Mutations in a minibinder against a Rap1a immunity protein domain

The starting design was a 67-residue minibinder with three helices, set against a Rap1a immunity protein domain-containing protein from Leisingera sp. ANG-M7. All structures and binding outcomes here were predicted by a model, and none was measured.

Target sequence: MIAAALITACSSAAHANNLTGNDLHRMCNQHEGSDLLNSACAFWVIGAWEGMKWGAASVLFVANEGGSAAQINQDVNLILGTCAPESATWEQQTDVFAKYLADHPETRHDSARSLLLASGREAFPCGGTN

Starting binder sequence: SVDYESMSKEEAAEFMAKRPKEAMKLPPGDPEADKKFFEAKMAFKYYLMKGGGEDEMAKVLAEVIFN

Predicted complex (target, then binder):
Amino acid sequence: MIAAALITACSSAAHANNLTGNDLHRMCNQHEGSDLLNSACAFWVIGAWEGMKWGAASVLFVANEGGSAAQINQDVNLILGTCAPESATWEQQTDVFAKYLADHPETRHDSARSLLLASGREAFPCGGTN
Amino acid sequence: SVDYESMSKEEAAEFMAKRPKEAMKLPPGDPEADKKFFEAKMAFKYYLMKGGGEDEMAKVLAEVIFN
Repeated sequence: MIAAALITACSSAAHANNLTGNDLHRMCNQHEGSDLLNSACAFWVIGAWEGMKWGAASVLFVANEGGSAAQINQDVNLILGTCAPESATWEQQTDVFAKYLADHPETRHDSARSLLLASGREAFPCGGTN
Repeated sequence: SVDYESMSKEEAAEFMAKRPKEAMKLPPGDPEADKKFFEAKMAFKYYLMKGGGEDEMAKVLAEVIFN
């Protein structure tokens, strides 16, 4: 009992970054009747995309000693392998991810961020060579 | 400007549900989307301060917003 309580307390402290496809499937596809869970889906998807794009951008900034915002954004999309149109709404991009989770139950144990990236690559492949 | 401190817990919960839905219909980078997400985050902060933090779904949302 004491060990279980300590483990639970420790594990509860840390883990938006450790969410899995199962967690996001619950938030994005199985949130029926819960506006809070649906809002959690939206905030997570948006934050995760922004975090991955910022991560790629910071590497490019160091490697290329800066650059314009437009050039960095294009290079970021090519590095991540996903090129959503600028007019694609957050809802559209969230629906793409939710559908990917629904269609790929065998992957849901994997990191939600990996699956988000995979969903973007599937839906919005960058069309050109480079 | 919105007076978040005077919102009831129920009014804050309604803000938290509606503002993200409105923002989701806009593309990334639209300042109106950013504003609506900010308003939802502020309403959620006050929702928690008014005793909303015992709801398991609110705990999930807090992990997403604040971590």

All three binder helices met the target helix carrying Ser39, Ala40, Ala42 and Phe43. The binder's Pro20, Phe37, Ala40, Lys41, Leu61, Val64 and Ile65 gathered around target Phe43. The end of the first binder helix and the following loop lay along target Thr89 to Thr94, while binder Lys21 and Lys25 formed salt bridges with target Asp35 and Glu91, respectively. Each design below was made from the baseline, the best design up to that point. Mutated positions always belong to the binder.

Design 1. Met24Gly removed a first-helix side chain that lay against target Ala42, Trp90, Glu91 and Thr94, at a position also joined to Glu91 by a backbone hydrogen bond. Modeling suggested that the binder lost much of its affinity, and no reliable pose emerged. Glycine probably left a hollow between these target segments and may have loosened the binder helix. Met24 stayed.

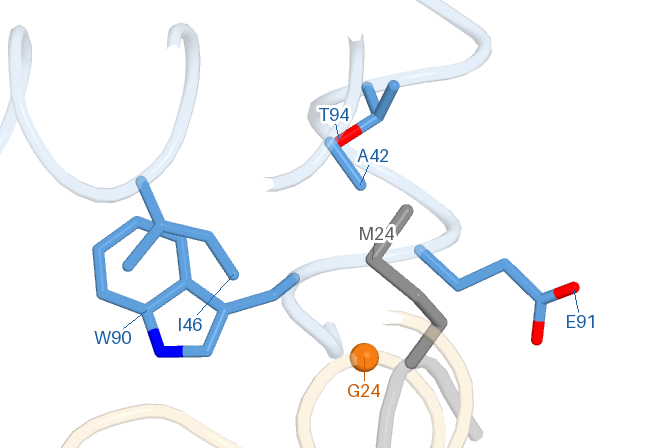
Met24Gly near target Ala42, Trp90, Glu91 and Thr94, with the old side chain in gray, the new in orange and target residues in blue. Throughout, dashed lines are the polar contacts of just the one model drawn; the text goes by what most predictions agree on, which may be fewer bonds.

Design 2. Ile65Gln replaced a third-helix residue that rested on target Phe43. The complex was predicted to form far less readily, and the model could not place the binder with confidence. A polar amide was presumably a poor substitute for branched hydrocarbon beside an aromatic ring. The baseline kept isoleucine.

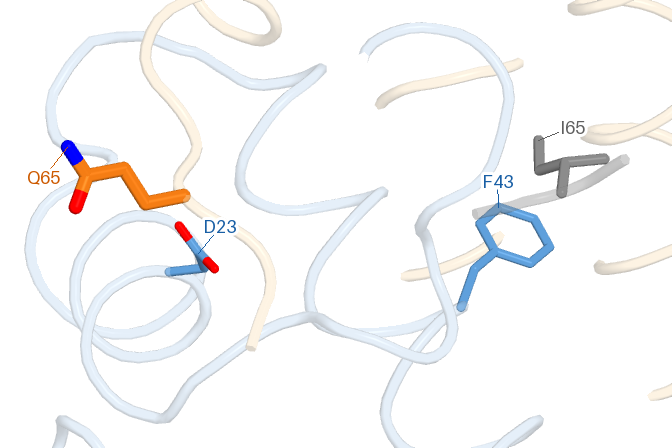
Ile65Gln, laid onto the earlier pose, with target Asp23 and Phe43.

Design 3. Phe37Arg exchanged the second-helix ring that contacted target Phe43 and Ile46. Binding dropped sharply, per model, leaving no trustworthy pose. Arginine likely gave up close nonpolar packing and brought a charge to a patch that could not solvate it. The mutation was discarded.

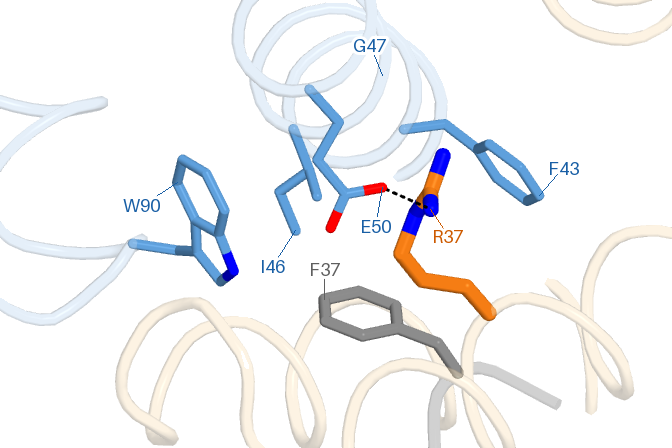
Phe37Arg with target Phe43, Ile46, Glu50 and Trp90.

Design 4. Pro28Ser altered the loop after the first helix, where proline leaned on target Thr89 and Trp90. The variant was predicted to engage the target much less strongly than the baseline did, and its placement was uncertain. This design may have depended on proline's rigidity or its ring contact with the tryptophan. Pro28 remained.

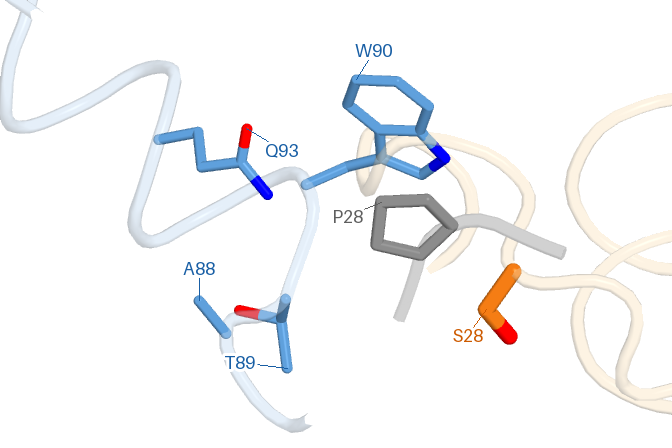
Pro28Ser, laid onto the earlier pose, with target Ala88, Thr89, Trp90 and Gln93.

Design 5. Val60Ala shortened a third-helix residue that only grazed target Met27, Leu37 and Ala40. Modeling suggested that the binder lost affinity, and it gave no dependable pose. Such light contacts hardly explained the loss, though valine may have helped to fill the edge of a nonpolar patch. The baseline was unchanged.

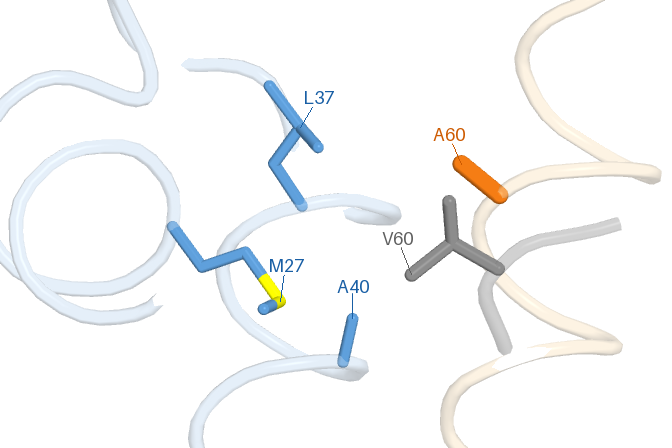
Val60Ala with target Met27, Leu37 and Ala40.

Design 6. Met16Trp enlarged a first-helix residue whose backbone was hydrogen-bonded to target Ser39. In the model, the complex formed about as readily as before. The tryptophan settled against target Leu36, but the hydrogen bond disappeared, as did the contact between binder Pro20 and target Ser39. Gains and losses plausibly canceled, and methionine was kept.

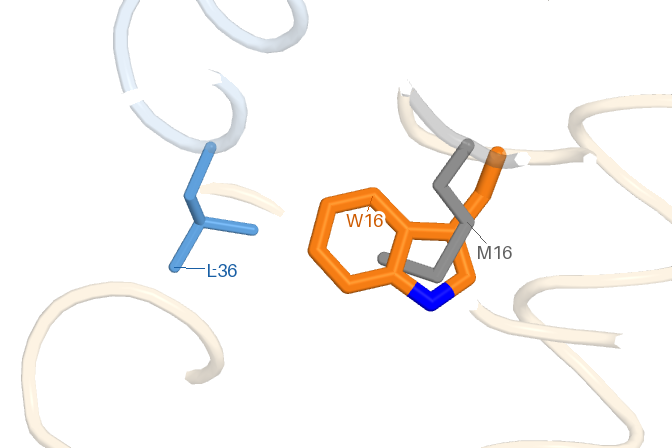
Met16Trp with target Leu36.

Design 7. Met57Leu changed a third-helix residue lying against target Leu36 and Leu37. Predicted binding held roughly steady. Leucine met the same residues, and binder Glu63 picked up a contact with target Ala14. Either medium-sized nonpolar side chain seemed adequate for this leucine surface, so the mutation was not carried forward.

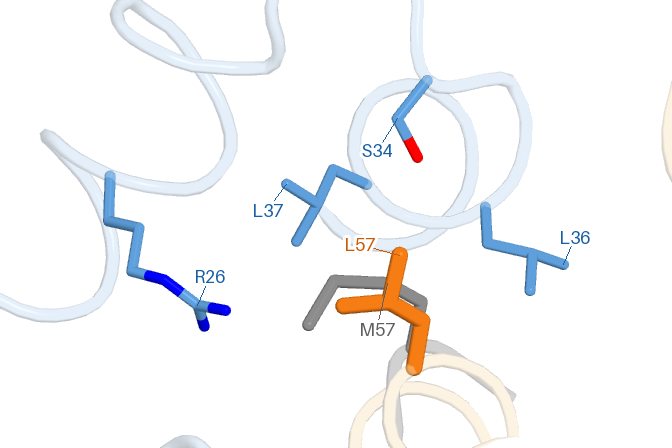
Met57Leu with target Leu36 and Leu37.

Design 8. Ala58Gly took the methyl group from a third-helix position at the fringe of target Leu36. The variant was modeled to engage the target less strongly than the baseline did, with no well-defined pose. So little contact was at stake that glycine's tendency to destabilize helices seemed the likelier cause. Alanine stayed.

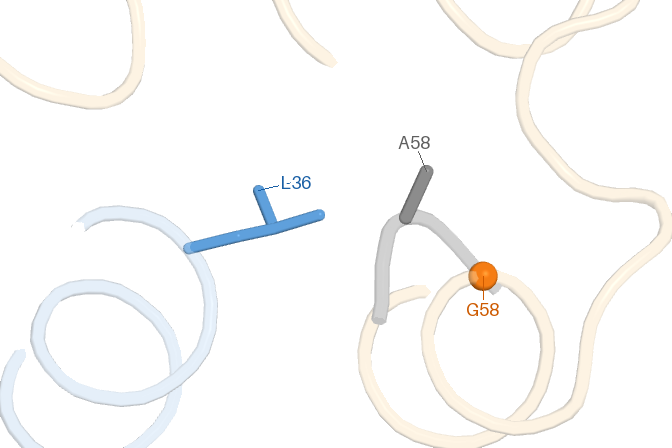
Ala58Gly with target Leu36.

Design 9. Lys41Phe put an aromatic ring in place of the second-helix lysine that lay against target Phe43. Modeling suggested a large loss of affinity, and the binder's position could not be resolved. Although pairing aromatic rings is often favorable, this crowded spot may have had room only for lysine's slim, flexible chain. The mutation was dropped.

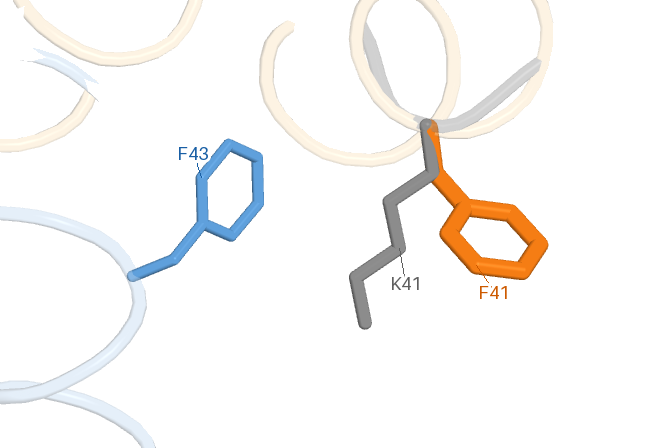
Lys41Phe, laid onto the earlier pose, with target Phe43.

Design 10. Pro20Leu replaced a proline within the first helix that touched target Ser39 and Phe43. The complex was predicted to form far more readily. Leucine kept those contacts and also reached target Ala42, while binder Met16 traded its hydrogen bond to target Ser39 for contact with target Phe43. Leucine probably filled the nonpolar surface better, and its backbone amide hydrogen, which proline lacks, may have steadied the helix. This became the baseline.

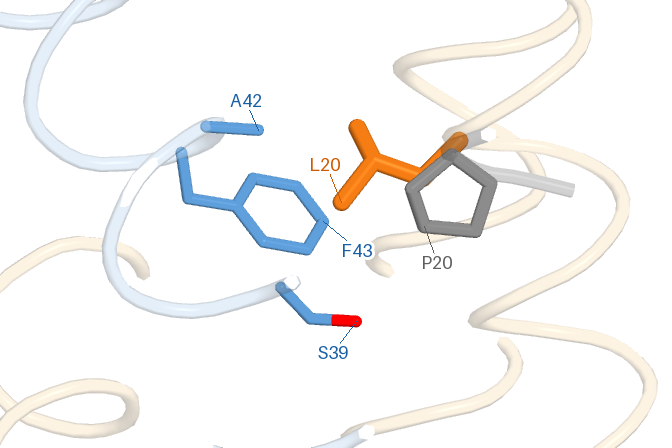
Pro20Leu with target Ser39, Ala42 and Phe43.

Design 11. Pro28Ser was tried again, now alongside Leu20, where the loop proline rested on target Trp90. Binding held about level, per model. Serine stayed against Trp90, hydrogen-bonded to target Gln93 and made a backbone hydrogen bond with target Ala88; binder Phe37 also reached target Glu50. The contrast with design 4 suggested that Leu20 had made the interface less dependent on this proline. With no clear gain, Pro28 was retained.

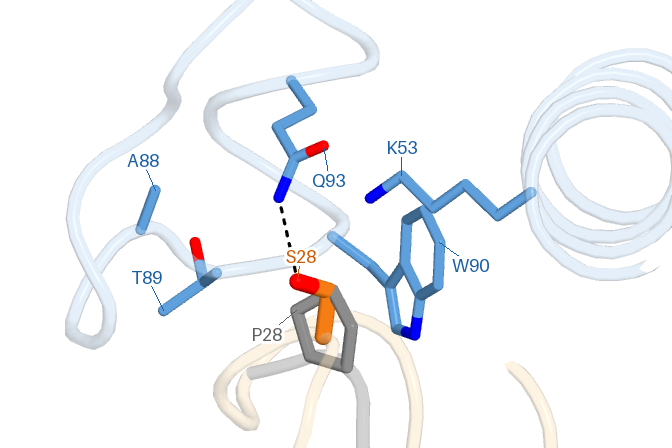
Pro28Ser with target Ala88, Thr89, Trp90 and Gln93.

Design 12. Glu63Arg reversed the charge of a third-helix residue that only brushed target His15 and Ala16. The variant was predicted to engage the target more strongly than the baseline did. Arginine merely skimmed target Ala16, and the salt bridge from binder Lys21 to target Asp35 was lost, so the contacts did not explain the gain. A longer-range effect of charge was possible. Arg63 joined Leu20 in the baseline.

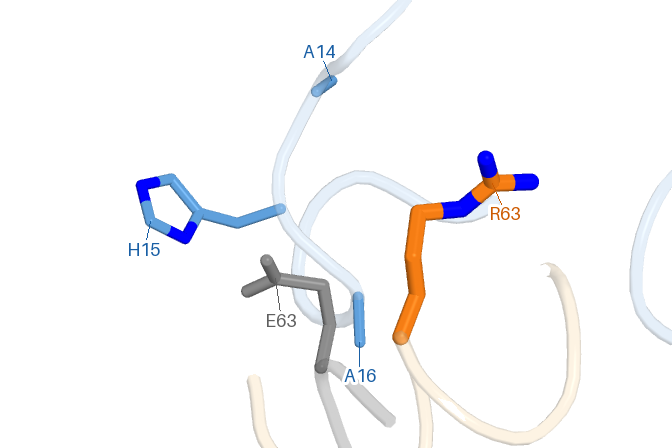
Glu63Arg with target Ala14, His15 and Ala16.

Design 13. Lys41Arg kept the positive charge of the second-helix residue beside target Phe43 but changed its shape. Modeling suggested that the binder lost a great deal of affinity, and no credible pose was found. Charge alone was evidently insufficient. Arginine and the phenylalanine of design 9 both end in broad, flat groups, which may not have fitted where lysine did. Lys41 stayed.

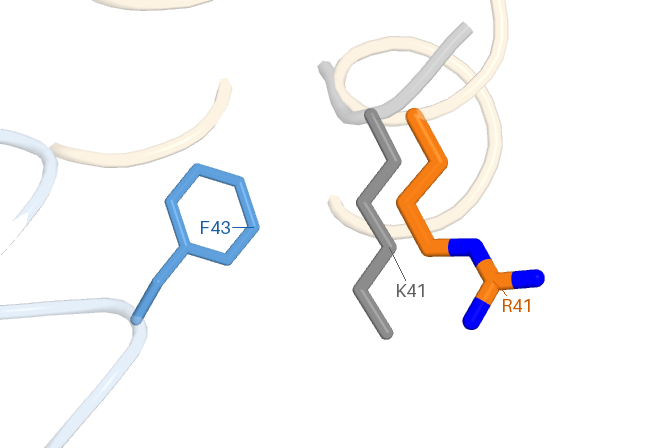
Lys41Arg, laid onto the earlier pose, with target Phe43.

Design 14. Ile65Lys placed a charge at the third-helix position that contacted target Phe43. The modeled complex formed less readily. The binder shifted, and lysine left Phe43 to lie just within reach of target Asp35. Binder Ala40 lost target Phe43, and binder Met57 lost target Leu37. New contacts from binder Pro28 to target Thr89 and from binder Phe37 to target Gly47 and Glu50 did not compensate, nor did the separation of binder Asp34 from the like-charged Glu50. As with glutamine, a polar tip seemed unsuited here, and isoleucine was kept.

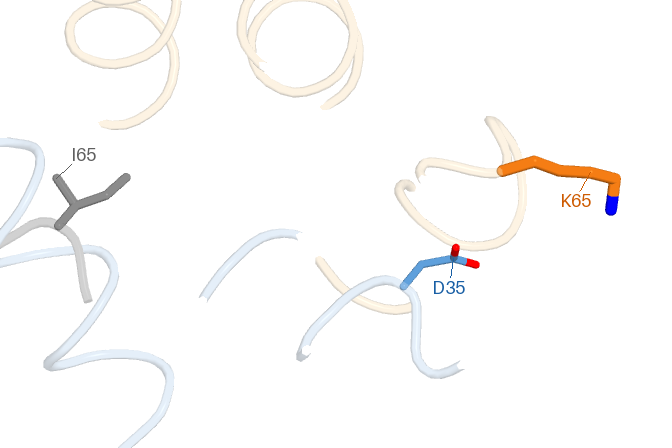
Ile65Lys with target Asp35, the old binder laid onto the new pose.

Design 15. Ala58Asn introduced a larger, polar side chain where the third helix lightly met target Leu36. Predicted binding fell steeply, and the model settled on no firm pose. Asparagine, like glycine, is a poor helix former, so a weakened helix could account for both results; its bulk or polarity may have added to the cost. The mutation was set aside.

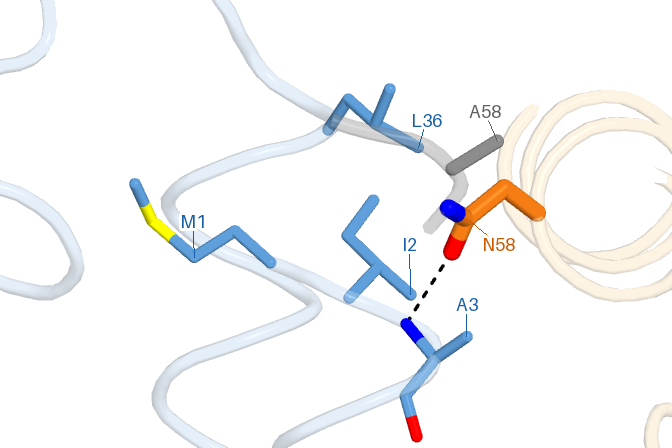
Ala58Asn with target Met1, Ile2, Ala3 and Leu36.

Design 16. Ala17Phe enlarged a first-helix residue that by then made only slight contact with target Asp35. In the model, the variant engaged the target more strongly than the baseline did. The ring spread across target Asp35, Leu36 and Ser39, and binder Val64 gained contact with target Met27. Phenylalanine likely buried surface that alanine was too short to cover. Phe17 was added to the baseline.

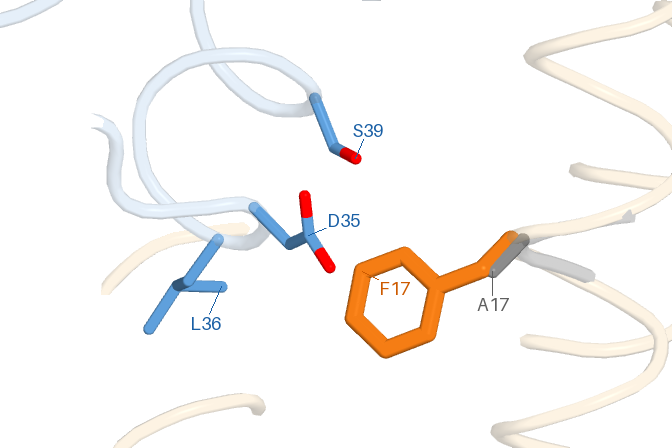
Ala17Phe with target Asp35, Leu36 and Ser39, the old binder laid onto the new pose.

Design 17. Pro28Leu changed the loop proline, which now lay against target Trp90 and Gln93. Modeling suggested that the binder retained about the same affinity. Leucine preserved those contacts, added target Ala88 and formed backbone hydrogen bonds with target Glu86 and Ala88; binder Gly29 also bonded to the Glu86 backbone. The added contacts may have been offset by a more flexible loop. Proline was kept.

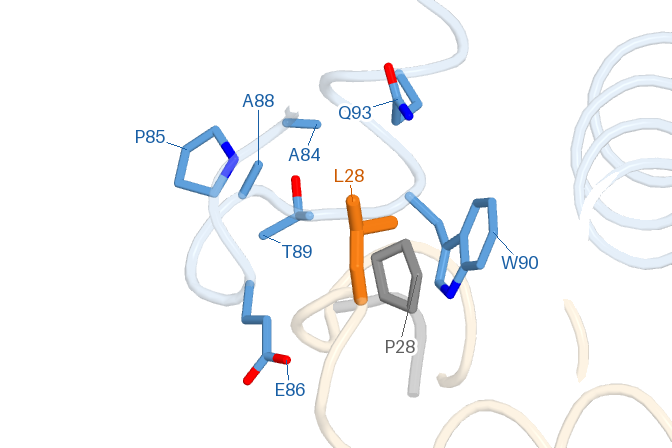
Pro28Leu with target Glu86, Ala88, Trp90 and Gln93.

The best design overall was design 16, carrying Pro20Leu + Glu63Arg + Ala17Phe. It was predicted to bind far better than the starting design, with a confidently modeled interface in which binder Lys21 again paired with target Asp35.

Final binder sequence: SVDYESMSKEEAAEFMFKRLKEAMKLPPGDPEADKKFFEAKMAFKYYLMKGGGEDEMAKVLARVIFN

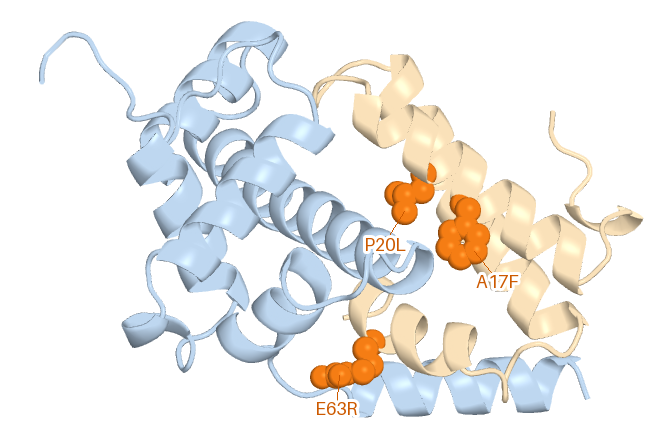
The whole final complex, with the target in pale blue, the binder in pale orange and side chains that differ from the start as orange spheres.

For this target, the predictions favored a close, largely nonpolar fit around its Phe43. On the binder, that meant leucine at 20, an aromatic ring at 37, isoleucine at 65 and the slender lysine at 41, with Met16, Ala40 and Leu61 also in contact, though the last two were never varied. They also favored Met24 reaching between target Ala42 and the Trp90 region, and a large ring at 17 covering target Asp35, Leu36 and Ser39. Near target Leu36, binder position 57 accepted methionine or leucine, while alanine at 58 and valine at 60 were preferred despite their light initial contacts. Arginine was favored over glutamate at 63, for unclear reasons. The salt bridges from binder Lys21 and Lys25 were present in the final model but were never mutated.

The predictions argued against proline at binder position 20, glycine at 24, arginine at 37, broader side chains at 41, poor helix formers at 58, alanine at 60 and polar side chains at 65. Position 28 tolerated serine or leucine in designs containing Leu20, but their extra hydrogen bonds brought no clear predicted gain.